# Mutating a nanobody against SUMO

The target is small ubiquitin-related modifier (SUMO): MADEKPKEGVKTENDHINLKVAGQDGSVVQFKIKSHTPLSKLMKAYCERQGLTTRQIRFRFDGQPINETDTPAQLEMEDEDTIDVFQQQTGGLISWCIKKIRV

The starting nanobody, numbered sequentially along its chain, is: EVKLVESGGGLVQPGGSLRLSCAASGRSFSFDTMGWYRQTPGKQRDLVAGILDDVVFMYGDSVKGRFTISRDNTKNTVYLQMNSLKPEDTAVYYCAASLLDRGGRPISEYWGQGTQVTVSS

Predicted structure:
């Protein structure tokens, strides 16, 4: 069975997918990762840039929680899809630490 | 002691290109993240671009598609290719590098002194 229409251009892009991570404050961070990369790496990178830990926030795609071992391919994410970030409800200790975000 | 040194900044016309470099010296070890931030007077530093483990690439929304971050084989030098520059890109650009714990918290964090980029006619 022959392949569908020509896909040569897609394969030459190194199989990266572009994803947006949107915060509740309207902020967006653009990510580029391979579709088989564990999303835990994206979450780790996002938390570092925001001065948060993965315990302080939750990541959701299409309303569903993202697990550490999920990949874009497993969740059937498409280019330019959006991951939503929500504040994890926690004790007050974590919220006061957020103010020490960057140098 | 680890020291980050930026280079490649300067004056450029709108639509032009610059390539920034940031080299870590003092110790030879691989950082979990390296990246670039920028700051204009009176504003906070904004994320420009970052890279984690050479597999996750991050960009600020306003620079996506124009800027590209990359890292050399030693993982101690990071580059920022800046194309299609606009006056709004004028800022001091800072290099940053970190080692992270499992939850994404910096165990150690380093910053350069910054390099000026000015985009003007």

All structures and effects on binding described here are computed estimates, untested by experiment.

## Isoleucine at 100, aspartate at 103

What happens when the binder's CDR3 loop takes isoleucine in place of Leu100 and aspartate in place of Gly103?

The pair is predicted to be helpful, and this becomes the working design. Like the leucine, Ile100 rests against Lys44 and Glu48 on a target helix. Asp103 gives up glycine's backbone hydrogen bond to target Thr54 and only grazes that residue and Thr53, while binder Val55 gains contact with target Thr37. These contacts do not clearly explain the gain.

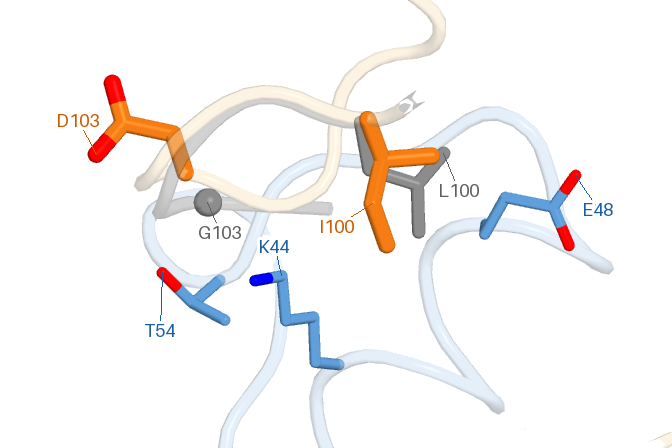
Isoleucine in place of Leu100 and aspartate in place of Gly103, with old side chains gray, new ones orange, and target Lys44, Glu48 and Thr54 blue. Here and below, any dashes link polar atoms that lie close in one sampled model; the discussion ignores those that don't recur across predictions.

## Valine at 52, tyrosine at 56

How does CDR2 respond to valine in place of Leu52 and tyrosine in place of Val56?

This design scores far below the working design. Leu52 had lain against target Lys41, Lys44 and Ala45, and Val56 among Phe31, Ile33, Lys41 and Leu42, where strand meets helix. The mutant cannot be placed reliably. Tyrosine may be too large for that groove, though shortening residue 52 could also matter.

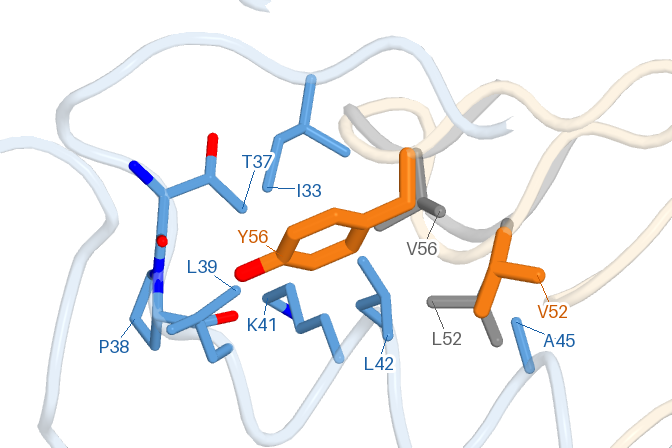
Valine in place of Leu52 and tyrosine in place of Val56, overlaid on the earlier pose near target Ile33, Lys41, Leu42 and Ala45.

## Asparagine at 33 and 57

What comes of asparagine in place of both Thr33 and Phe57 in the binder?

The mutations are predicted to be very harmful. Thr33, in CDR1, only brushed target Glu48, whereas Phe57 leaned on target Lys32 and shared a backbone hydrogen bond with it. No dependable binding arrangement emerges, perhaps because asparagine cannot cover the lysine's hydrocarbon stem as a ring does.

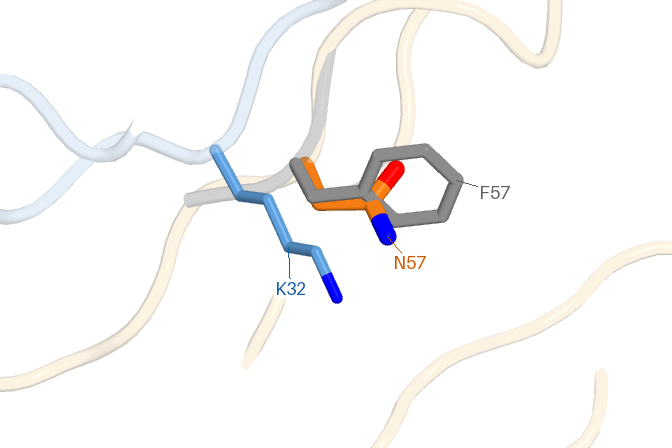
Asparagine in place of Phe57, beside target Lys32.

## Tyrosine at 57, threonine at 58

And if the binder has tyrosine in place of Phe57 and threonine in place of Met58?

The result is far inferior by the score. The binder shifts, and Tyr57 leaves target Lys32 for Val29, Phe31, Ala45 and Arg49. Thr58 makes a backbone hydrogen bond to target Gln30 but lacks methionine's contacts with Phe31 and Ala45, and binder Val56 loses target Phe31 and Ile33. Disturbed hydrophobic packing is a likely cost.

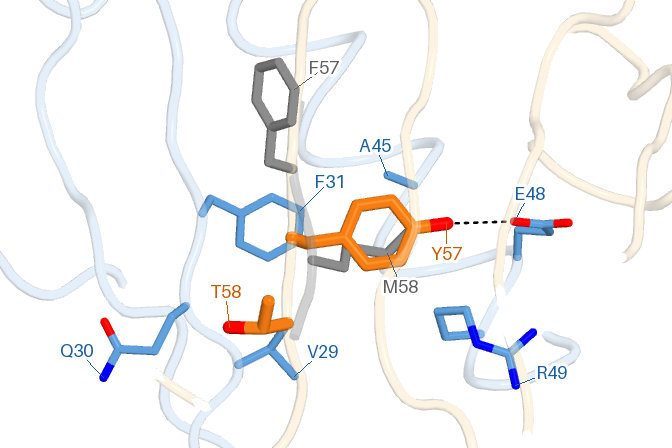
Tyrosine in place of Phe57 and threonine in place of Met58 near target Val29, Gln30, Phe31 and Arg49, with the old binder overlaid on the new pose.

## Serine at 33 and 102

Does serine in place of both Thr33 and Arg102 change the binder's prospects?

It is predicted to strengthen binding, and both serines join the working design. Where threonine hardly reached target Glu48, Ser33 hydrogen-bonds to Glu48 and Arg49. Binder Val56 adds target Ala45, while Val55 loses target Thr37. Residue 102 has no lasting contact before or after, so the new hydrogen bonds are a plausible explanation, although neither mutation is tested alone.

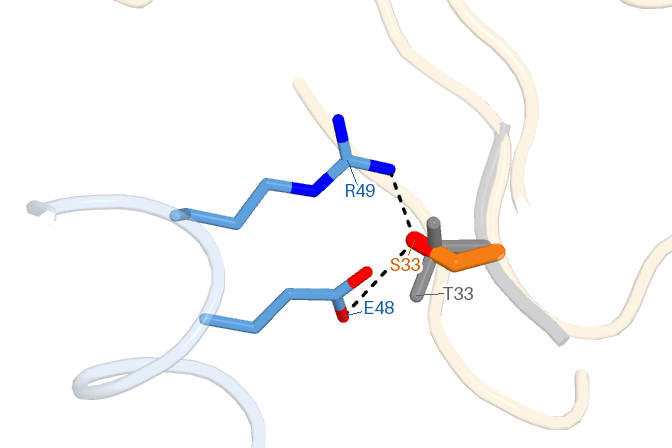
Serine in place of Thr33 near target Glu48 and Arg49, with the old binder overlaid on the new pose.

## Asparagine at 55, glutamine at 104

How does the binder fare with asparagine in place of Val55 and glutamine in place of Gly104?

It scores far below the working design. Valine's packing against target Lys41 gives way to glancing contacts with Lys32, Ile33, Thr37 and Lys41, and binder Asp61 loses target Val28. Gln104 settles against target Lys44, which glycine only skimmed. That gain may not repay the loss of a nonpolar side chain or of glycine's flexibility.

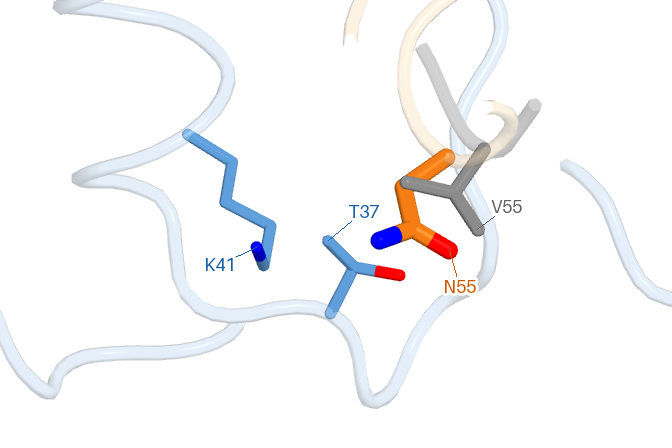
Asparagine in place of Val55, with target Thr37 and Lys41.

## Valine at 58, histidine at 59

What do valine in place of Met58 and histidine in place of Tyr59 do to CDR2?

They are predicted to weaken binding sharply. Met58 had reached target Phe31, Ala45 and Arg49, and the backbone of Tyr59 had bonded to target Gln30. The new complex is too uncertain to read. Valine may be too short for methionine's patch, but histidine could share the blame.

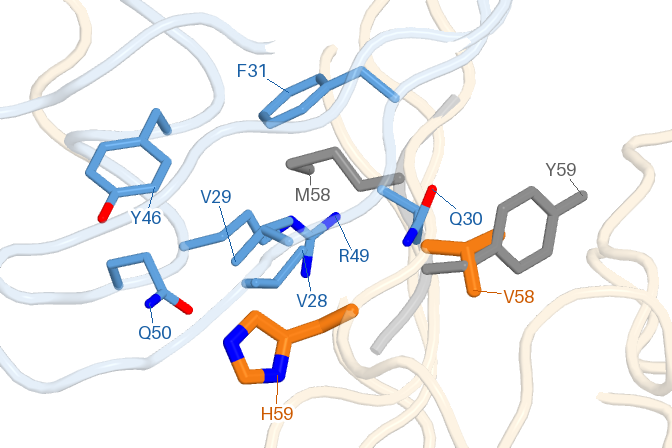
Valine in place of Met58 and histidine in place of Tyr59, overlaid on the earlier pose near target Gln30, Phe31 and Arg49.

## Tryptophan at 52, leucine at 58

What about tryptophan in place of Leu52 and leucine in place of Met58 in the same loop?

This design is superior by the score and takes over as the working design. Leu52 had touched target Lys44 and Ala45; Trp52 covers Phe31 and Ala45 and hydrogen-bonds to Glu48. Its broad ring and NH donor seem suited to a hydrophobic patch with an acidic rim. Leu58 keeps target Phe31 and Arg49 and trades Ala45 for Val29.

Nearby, binder Val55 moves from target Lys41 to Lys34 and Thr37, bonding to the Lys34 backbone. Binder Val56 loses target Ala45, and binder Tyr59 its backbone bond to Gln30.

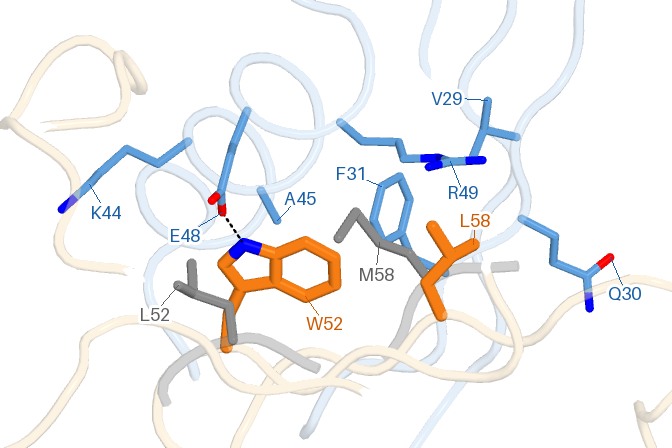
Tryptophan in place of Leu52 and leucine in place of Met58, with target Val29, Phe31, Ala45, Glu48 and Arg49.

## Aspartate at 57, proline at 104

Where do aspartate in place of Phe57 and proline in place of Gly104 leave the binder?

Together they are predicted to be highly damaging. Phe57 had rested on target His16 and Lys32, while Gly104 lightly touched target Lys44, Cys47, Glu48 and Leu52. The mutant finds no convincing position. Aspartate removes the ring's packing surface and proline restricts the backbone, so either could be responsible.

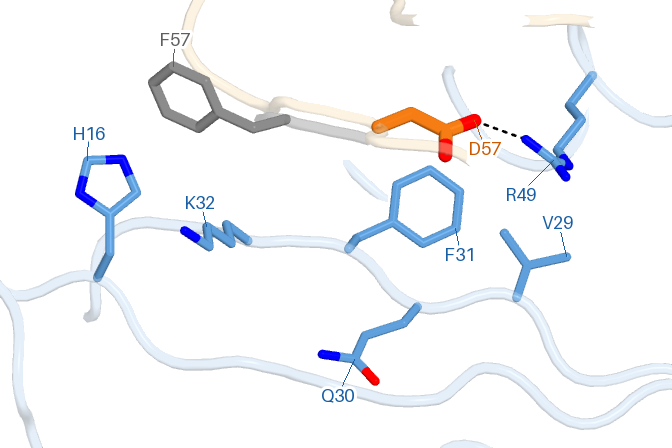
Aspartate in place of Phe57, with target residues including His16 and Lys32.

## Tyrosine at 57, asparagine at 58

How does CDR2 take tyrosine in place of Phe57 and asparagine in place of Leu58?

The design scores far below the working design. Phe57 had covered target His16 and Lys32, and Leu58 target Val29, Phe31 and Arg49; their replacements cannot be located with confidence. A polar amide is probably a poor match for leucine's largely nonpolar site, though tyrosine may contribute.

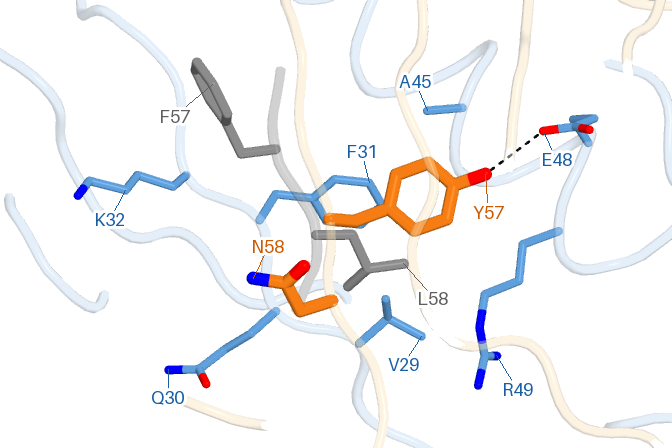
Tyrosine in place of Phe57 and asparagine in place of Leu58, with target Val29, Phe31, Lys32 and Arg49.

## Leucine at 52, arginine at 102

What if two starting residues return, leucine in place of Trp52 and arginine in place of Ser102?

The reversal is predicted to weaken binding greatly. Binder Leu52 contacts target Lys44 and Ala45, without tryptophan's Phe31 contact or Glu48 hydrogen bond. Binder Val55 slips from target Lys34 and Thr37 back to Lys41, although Tyr59 and Asp61 gain bonds to target Gln30. Residue 102 only grazes the target either way, which suggests, without proving, that tryptophan is the larger loss.

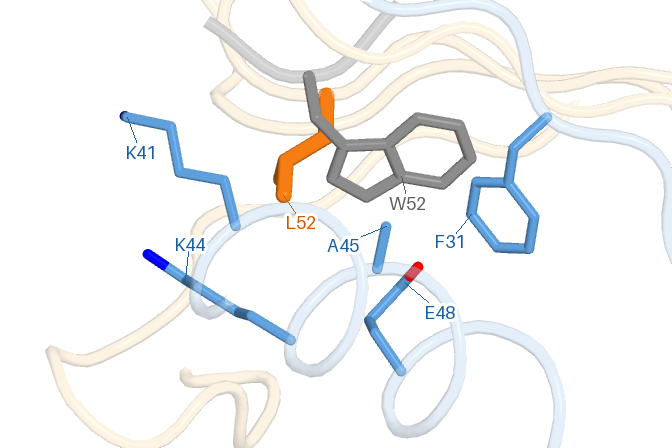
Leucine in place of Trp52, with target Phe31, Lys41, Lys44, Ala45 and Glu48.

## Methionine at 57, lysine at 100

What follows from methionine in place of Phe57 and lysine in place of Ile100 in the binder?

By the score, the design is greatly inferior. Met57 preserves the contacts with target His16 and Lys32, including the backbone bond. The new lysine keeps target Glu48 but loses Lys44, possibly through charge repulsion. Binder Asp103 also loses contacts it has acquired in the working design: a hydrogen bond to target Thr54, and packing and a salt bridge with Arg55.

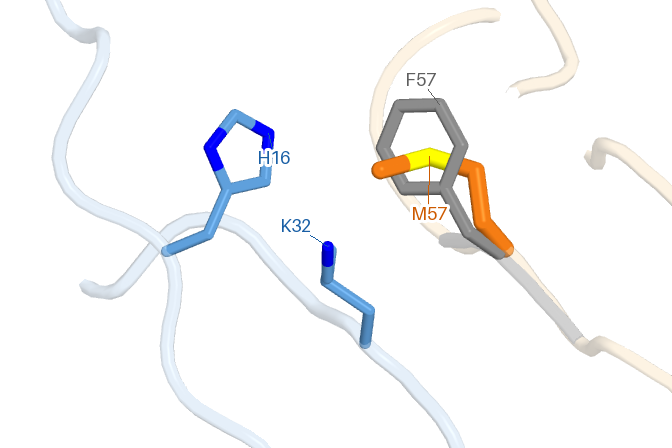
Methionine in place of Phe57, with target His16 and Lys32.

## Tyrosine at 57, glycine at 101

How does a binder with tyrosine in place of Phe57 and glycine in place of Asp101 compare?

It scores far below the working design. Tyr57 retains phenylalanine's contacts, and residue 101 still just brushes target Lys44, so neither site explains the drop directly. Binder Asp103 loses a hydrogen bond to target Thr54 and its packing against Arg55, hinting that glycine may loosen CDR3.

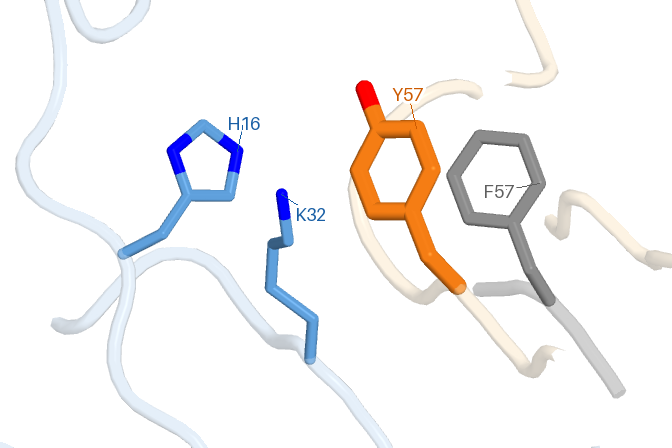
Tyrosine in place of Phe57, with target His16 and Lys32.

## Isoleucine at 58 and 103

What is the effect of isoleucine in place of both Leu58 and Asp103 in the binder?

The pair is predicted to be tolerated, scoring about level, and the working design stays unchanged. Ile58 holds target Phe31 but not Val29 or Arg49. Ile103 keeps the packing against target Thr53 and Arg55 and the backbone bond to Thr54, while giving up aspartate's other hydrogen bond and salt bridge. Those polar contacts therefore appear dispensable in this combination.

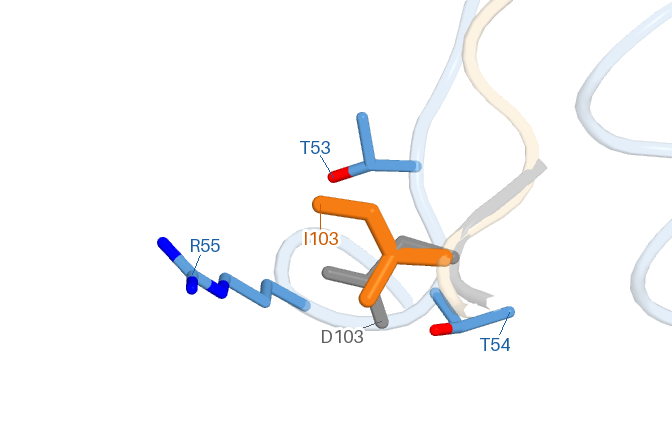
Isoleucine in place of Asp103, with target Thr53, Thr54 and Arg55.

## Leucine at 53, glycine at 58

And with leucine in place of Asp53 and glycine in place of Leu58 in CDR2?

These mutations are predicted to be severely harmful. Leucine cannot form aspartate's salt bridge with target Lys41, and glycine has no side chain to lay against target Val29, Phe31 and Arg49. No trustworthy complex results, and the two losses cannot be weighed separately.

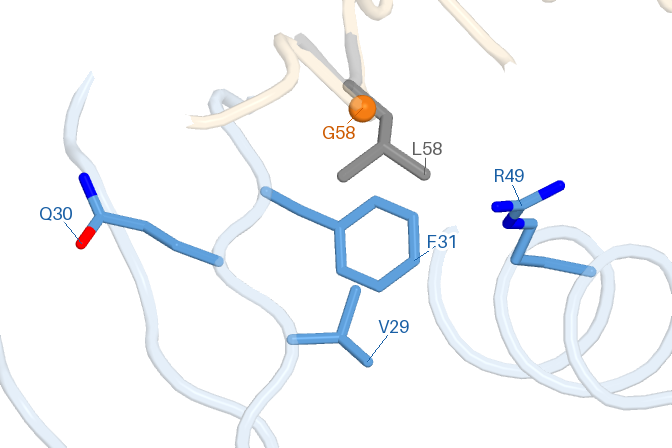
Glycine in place of Leu58, overlaid on the earlier pose near target Val29, Gln30, Phe31 and Arg49.

## Tyrosine at 103, arginine at 104

How does CDR3 respond to tyrosine in place of Asp103 and arginine in place of Gly104?

The design is far inferior by the score. The binder shifts and neither new residue holds a lasting contact, so position 103 lets go of target Thr53, Thr54 and Arg55, though binder Trp52 gains packing against target Glu48. Added bulk, or a more positive loop near target Lys44 and Arg55, may be the cause.

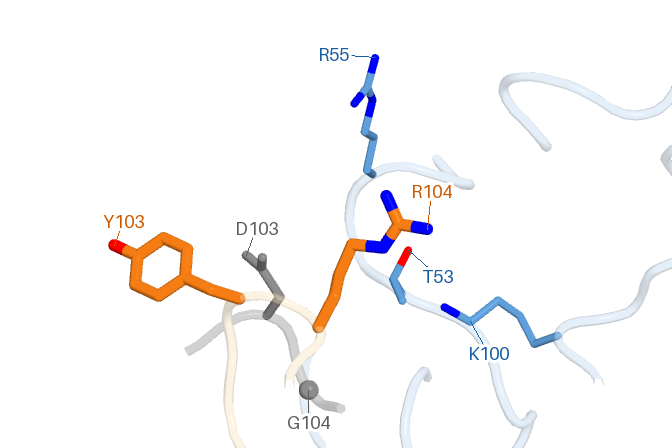
Tyrosine in place of Asp103 and arginine in place of Gly104, with target Thr53, Arg55 and Lys100 and the old binder overlaid on the new pose.

## Phenylalanine at 56, aspartate at 100

What do phenylalanine in place of Val56 and aspartate in place of Ile100 do to the binder?

They are predicted to be very damaging. Val56 had nestled among target Phe31, Ile33, Lys41 and Leu42, and Ile100 against target Lys44 and Glu48. The mutant's placement is unresolved. A ring may overfill the groove, as suspected for tyrosine, and aspartate may be repelled by Glu48.

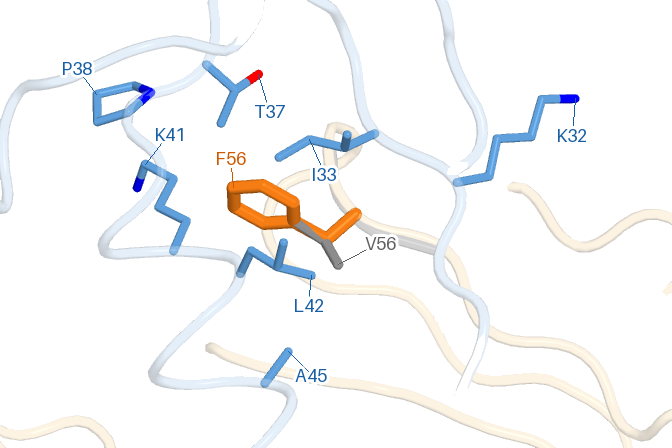
Phenylalanine in place of Val56, overlaid on the earlier pose near target Ile33, Lys41, Leu42 and Ala45.

## What does this target want from a binder?

The best design carries Ser33, Trp52, Leu58, Ile100, Ser102 and Asp103. It scores far above the starting nanobody, and its interface is predicted with confidence.

Its sequence is: EVKLVESGGGLVQPGGSLRLSCAASGRSFSFDSMGWYRQTPGKQRDLVAGIWDDVVFLYGDSVKGRFTISRDNTKNTVYLQMNSLKPEDTAVYYCAASLIDSDGRPISEYWGQGTQVTVSS

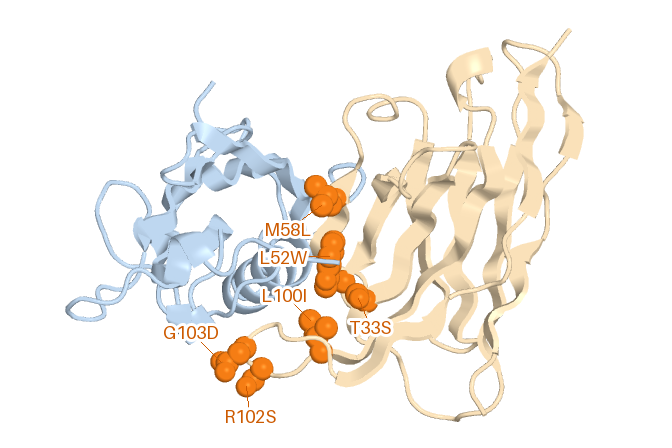
The whole final complex, with the target pale blue, the binder pale orange and side chains that differ from the start as orange spheres.

The predictions favor a CDR2 that bonds to the target's backbone at Lys32 and Lys34 and fills the neighboring groove with nonpolar side chains. That means compact valines at 55 and 56, phenylalanine at 57, leucine or a similarly sized hydrophobic residue at 58, and tryptophan at 52 spanning target Phe31 and Glu48. Around this core, binder Asp53 pairs with target Lys41, and binder Ser33 and Ser98 hydrogen-bond to target Glu48.

In CDR3, they favor an aliphatic residue at 100 against the target helix, and a residue at 103, aspartate or isoleucine, that keeps a backbone bond to target Thr54.

They disfavor aromatic rings at binder position 56, small or polar residues at 58, charge at 100, and replacing Phe57 or Gly104. Because all mutations come in pairs, each preference for a single position remains an inference.